Side-chain substitutions in a minibinder against PcfJ

The target was PcfJ from Enterococcus faecalis, in a sequence that may cover just one domain: MNLTKFQKWFIRKGERFNYYMDYLHMLEELDTPLNDDTVLYPENLQVAHDNAVNTLNLLKSEIEEKEYEERKKQIKVFEAEIDDLLFLTPHSLQEIVQEGSILHHCVGSQRYLEQHKQGATTIVFIRKKEEPNLPYFTLEYRNQQVTQIQGKSNRQEVPEKIKQAVRQWQENLQHALSS

The starting design was a 94-residue minibinder: NKMTKEEYKKYLEDMLEYVEEELEVFREYVKRKYGRRVLNELQNAASLGINSSSFINSLSSSSGVSPFWVEVLLGFFKLFGNAEKALKKALKEL

This is the structural model for those sequences.
Amino acid sequence: MNLTKFQKWFIRKGERFNYYMDYLHMLEELDTPLNDDTVLYPENLQVAHDNAVNTLNLLKSEIEEKEYEERKKQIKVFEAEIDDLLFLTPHSLQEIVQEGSILHHCVGSQRYLEQHKQGATTIVFIRKKEEPNLPYFTLEYRNQQVTQIQGKSNRQEVPEKIKQAVRQWQENLQHALSS
Amino acid sequence: NKMTKEEYKKYLEDMLEYVEEELEVFREYVKRKYGRRVLNELQNAASLGINSSSFINSLSSSSGVSPFWVEVLLGFFKLFGNAEKALKKALKEL
């Protein structure tokens, strides 16, 4: 932890210490990496805290675990290898939370977890084949369309290489589903 | 942005009261969860401006508190101490 960054950030937020400490404890329970400044110093602590609470509740549900196993079977067709990229489906809801935390976007929020589990949207991980365990880009597939592609932080543009791979992935997926 | 001197003084006094209350609640939290020895060592290190890895790892080993949490706790003691000092100085110079 960088104490100077911590002090500047915490003073600007005006939050109670126990609220922040509760957030850090929940990140530990979620096995979220605690070495990233955007995870340690979220722009909106209340939102980050509430998301962590709701995510913990979802992940600890025995019924949710059983329901996700069926969803996992249904989405296996979304997995692919295109060029040097892997398109992977989440093995657990916790992997979606970890993806959002590492890439600093809201895919790990309760709303996306519920929608992914219920089939209203499908979250797909885009990873480099050489680094398959390192989050790279996250794709949302909804209503037979790619609705969002997000990389690390607030990037305005997705690299053309990624867009091209996603287009090929979508074409392949649509052929597989129509058969 | 046109705060009177009296309004600014009250603002500083309210902030100082808040900081002093939070620091007391935080001291009780650390004492209950980690014990008086950990509390005393963190307060002393904060007052001396210590943030070395040597101190953090030493306290971690002797107390069983992870190095990450030692840093967090130390960070809060430094934060509250610096805020209290700055507010008291601002009020004295007002």

The site on PcfJ was mostly helical, with hydrophobic residues such as F6, F10, I11, F17, M21 and L24 interspersed with the polar or charged R16, H25 and E28. Every structure and binding effect described here was computed, not measured. Each mutant was compared with the working design, the best one up to that point, beginning with a binder that could not be placed reliably on the target.

The first substitution, S66K in a binder loop, left predicted affinity about the same. It replaced a small hydroxyl side chain with a long, positive one, but neither version had a dependable binding mode to interpret.

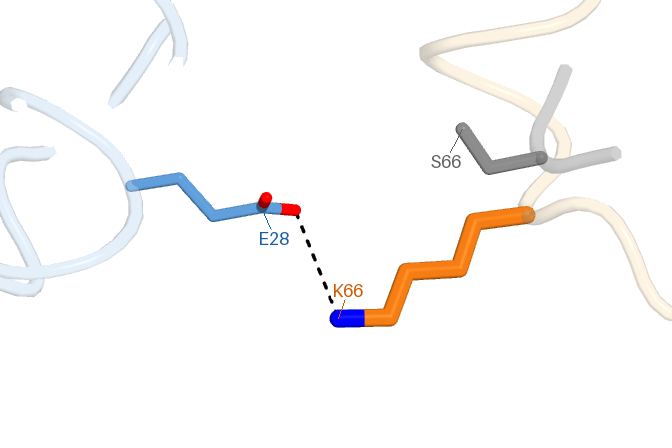
Binder substitution S66K near target E28, with the old side chain gray, the new one orange and the target residue blue. The close-ups each come from a single predicted structure, whose polar contacts are dashed; the text goes by what most predictions agree on, which may be fewer bonds.

With E22R in helix 1, predicted affinity decreased. Both complexes were uncertain, so no specific contact could be blamed, although the result suggested that a negative charge suited this position better than a positive one.

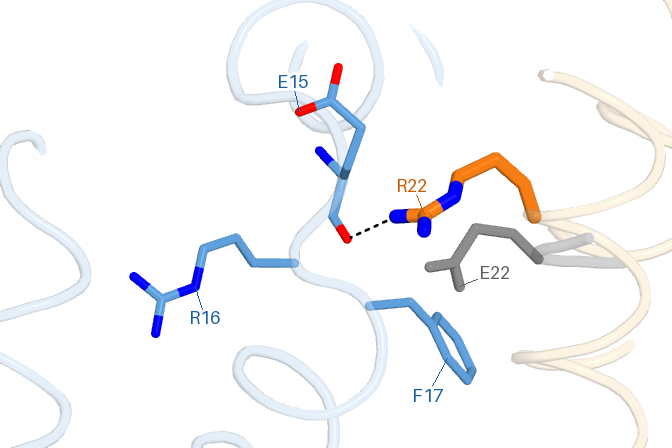
E22R with target E15, R16 and F17.

L79M, in helix 4, was predicted to bind about as well as the start. Exchanging branched leucine for flexible methionine kept the position hydrophobic and left the binder's placement unresolved.

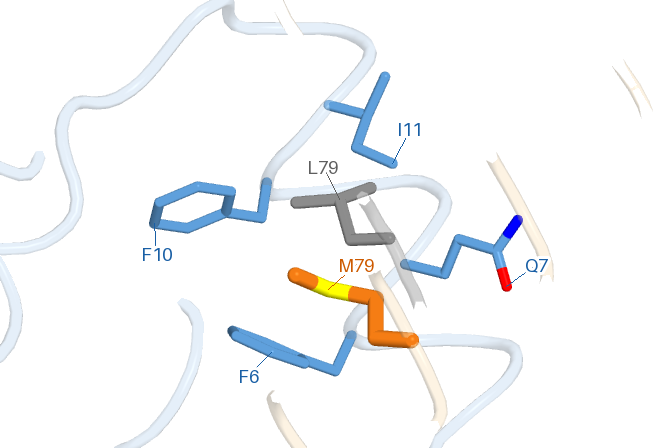
L79M with target F6, Q7, F10 and I11.

V72E, also in helix 4, made little difference to predicted affinity. The valine version had no reliable placement, whereas the glutamate lay against target Y41 and hydrogen-bonded to it. A plausible contact alone did not make a better design.

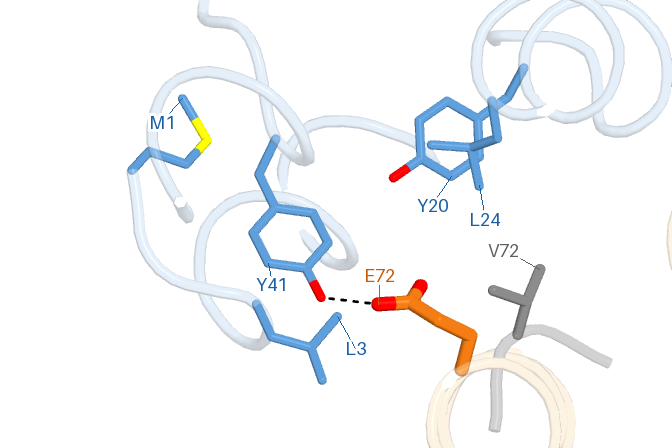
V72E with target M1, L3, Y20, L24 and Y41.

The helix 4 mutant K78I was predicted to bind more tightly and became the working design. The binder now had a defined position on the target, yet the isoleucine made no consistent contact there. Trading a charge for a hydrocarbon may have suited the hydrophobic site, but the contacts did not explain the gain.

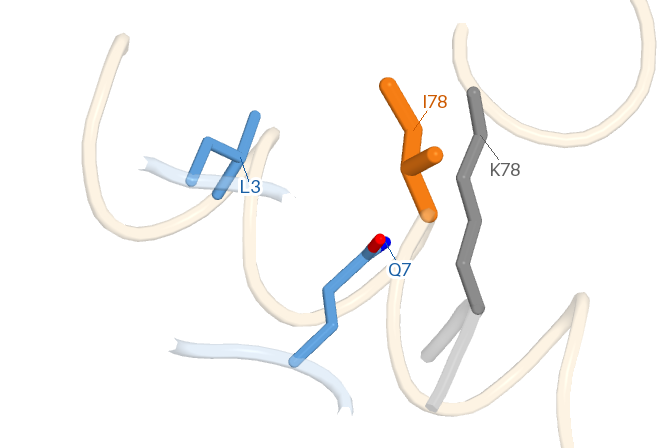
K78I with target L3 and Q7.

Y18H, in helix 1, was predicted to bind worse. Tyrosine had rested against target I11, G14 and R16 and hydrogen-bonded to the E15 backbone, and the smaller histidine maintained none of this. Binder F80 also lost target F10 and I11, while binder N51 and L79 picked up target L3 and F10, respectively. The tyrosine probably helped set the binder's orientation.

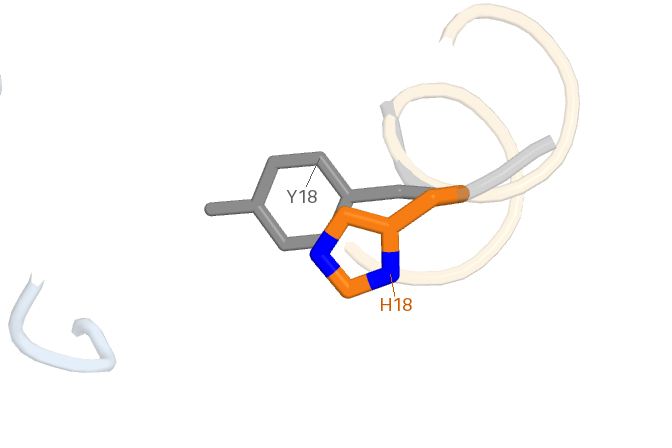
Y18H, with the old binder overlaid on the new pose and no target residue close enough to draw.

Predicted affinity hardly moved with E24K in helix 1. Neither side chain engaged the target consistently, which likely explained why a full charge reversal was tolerated.

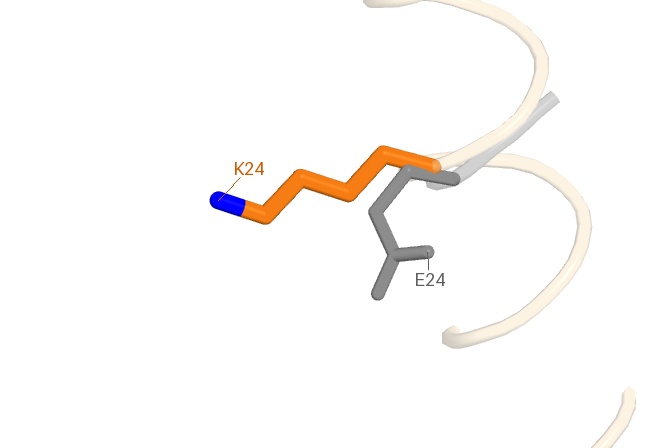
E24K, with no target residue near enough to show.

F76M, in helix 4, left predicted binding roughly unchanged. The phenylalanine had contacted target F10, F17, Y20 and M21, while methionine reached F6, F10 and F17. Binder F68 also lost target L24. A long, flexible hydrophobic chain could apparently stand in for the ring, but the working design retained F76.

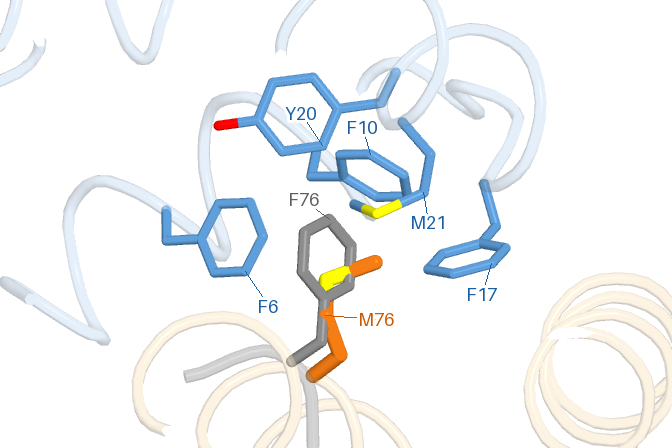
F76M with target F6, F10, F17, Y20 and M21.

In the same helix, W69L was predicted to bind more weakly. Tryptophan had spread across target M21, L24, H25 and E28 and hydrogen-bonded to E28. With leucine, the binder's placement became uncertain. Leucine lacks both the broad ring and its NH donor, so the substitution plausibly removed an anchor.

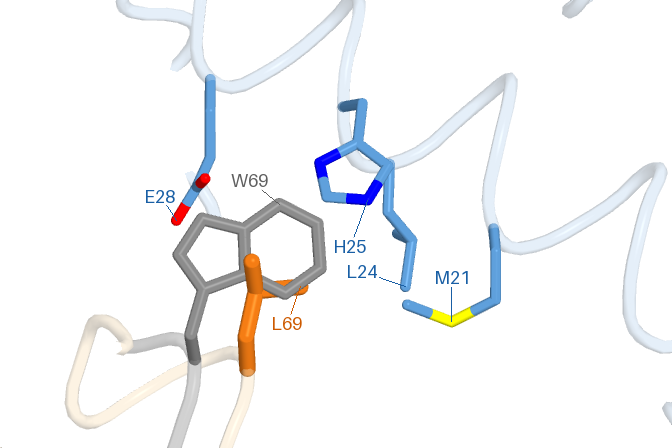
W69L with target M21, L24, H25 and E28.

The loop substitution S66K came up again, now alongside I78, and predicted affinity increased. Serine had made no lasting target contact, but lysine formed a salt bridge with target E28. Given its earlier neutral result, this lysine may have helped only once the rest of the interface was settled. It was carried forward.

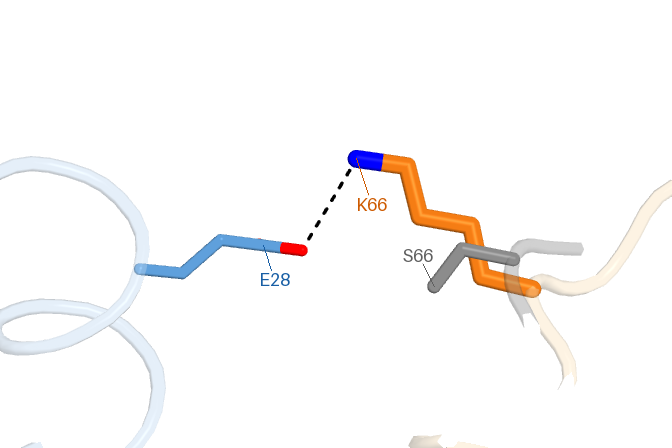
S66K with target E28.

Y29L, in helix 1, decreased predicted affinity. Tyrosine had leaned on target F17 and M21 and hydrogen-bonded to H25, whereas leucine only grazed N18 and M21. The salt bridge from binder E21 to target R16 disappeared too, as did the contact between binder L79 and target L3. The shorter side chain, with no hydroxyl, seemed unable to serve this mixed hydrophobic and polar patch.

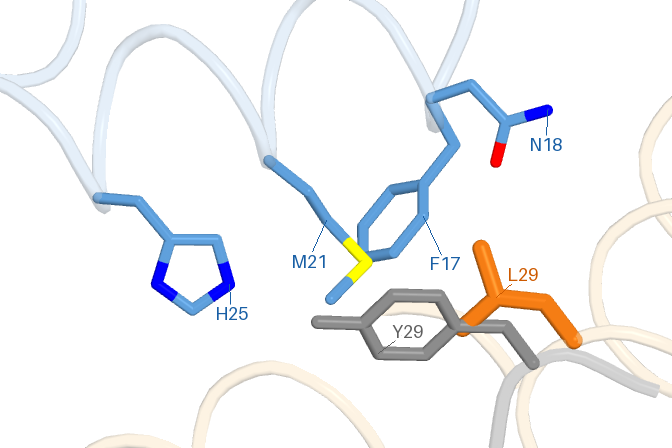
Y29L with target F17, N18, M21 and H25.

F26I, a turn away in helix 1, was predicted to bind better and joined the working design. Both side chains touched target F17, and binder M15 gained a contact with target I11. The smaller isoleucine may have let the helix settle more favorably while preserving its hydrophobic contact.

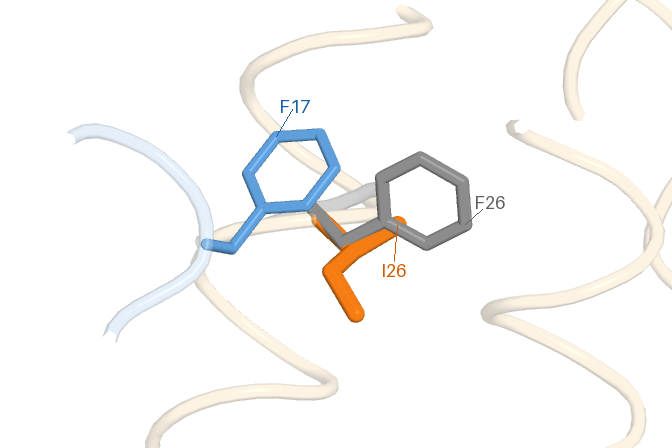
F26I with target F17.

Predicted affinity increased with L79A in helix 4, and this substitution was kept. Leucine had met target F6 and Q7, while alanine met only F6. A methyl group perhaps relieved crowding beside the polar Q7. The earlier, neutral methionine had preserved the bulk, though it was tested in a binder of uncertain placement.

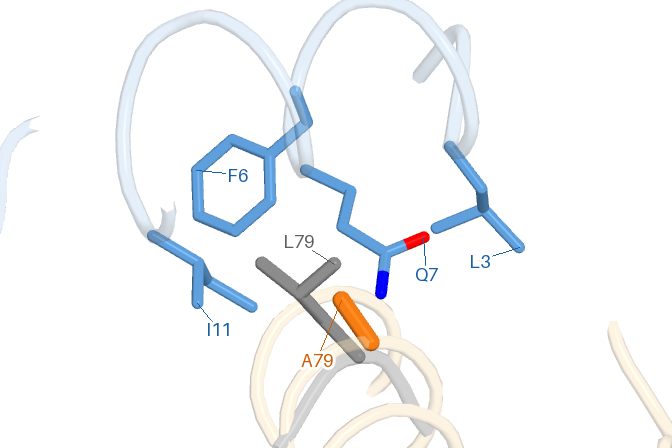
L79A with target L3, F6, Q7 and I11.

The helix 4 mutant F76Q was predicted to bind worse. In the working design, phenylalanine sat among target F6, F10, F17 and Y20, and glutamine retained only F6 and F17. A polar amide was probably a poor match for this aromatic cluster.

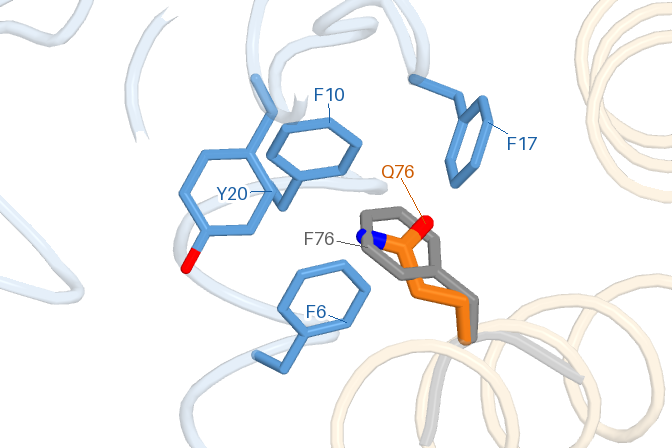
F76Q with target F6, F10, F17 and Y20.

K33L, in helix 1, had no appreciable effect on predicted affinity. Lysine had merely brushed target H25, and leucine found no regular partner, so there seemed little to lose or gain at this edge of the interface.

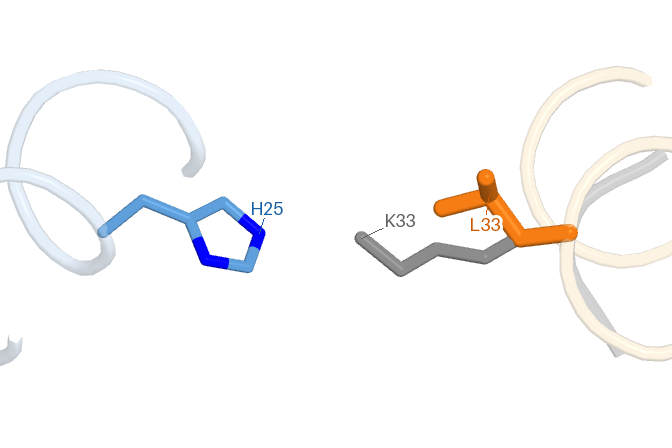
K33L with target H25.

With F76L in helix 4, the binder was predicted to bind more weakly. Like glutamine, leucine kept target F6 and F17 but lost F10 and Y20, and a new contact from binder V72 to target M1 did not compensate. Hydrophobicity alone therefore seemed insufficient. Methionine, tolerated in an earlier working design, had also lost Y20 but still reached F10, suggesting that F10 was the more important partner.

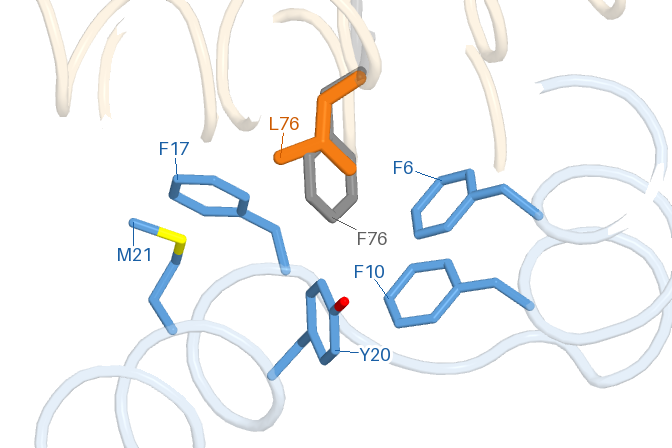
F76L with target F6, F10, F17, Y20 and M21.

The best design overall combined F26I, S66K, K78I and L79A. It had a confidently modelled interface and was predicted to bind far better than the start: NKMTKEEYKKYLEDMLEYVEEELEVIREYVKRKYGRRVLNELQNAASLGINSSSFINSLSSSSGVKPFWVEVLLGFFIAFGNAEKALKKALKEL

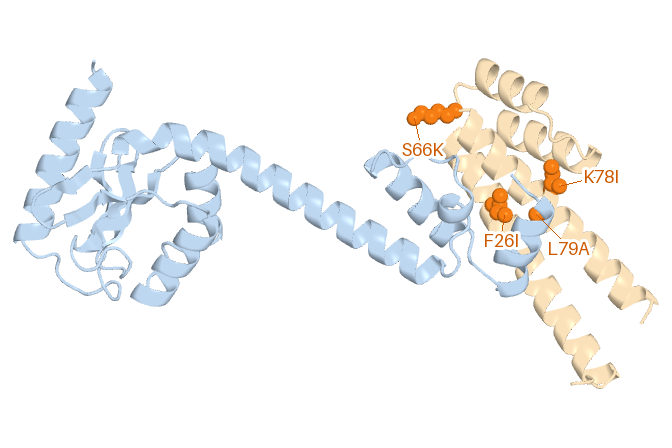
The final complex, with the target pale blue, the binder pale orange and the side chains that differ from the start as orange spheres.

Against PcfJ, the predictions favored a hydrophobic face built from two binder helices and carried by the aromatic residues Y18, Y29, W69 and F76. The first three each paired broad packing with a hydrogen bond, to the target's E15 backbone, H25 and E28, respectively. Position 76 appeared to need a hydrophobic side chain that reached target F10. Around these, the predictions preferred isoleucine at 26, alanine at 79 and isoleucine at 78, which lay against target L3 in the final complex.

The favored design also matched the target's charges, with binder E21 and E22 facing target R16 and binder K66 facing target E28. The predictions argued against a positive charge at binder position 22, a return to bulkier residues at 26 or 79, leucine or glutamine at 76, and smaller replacements for the hydrogen-bonding aromatics at 18, 29 and 69.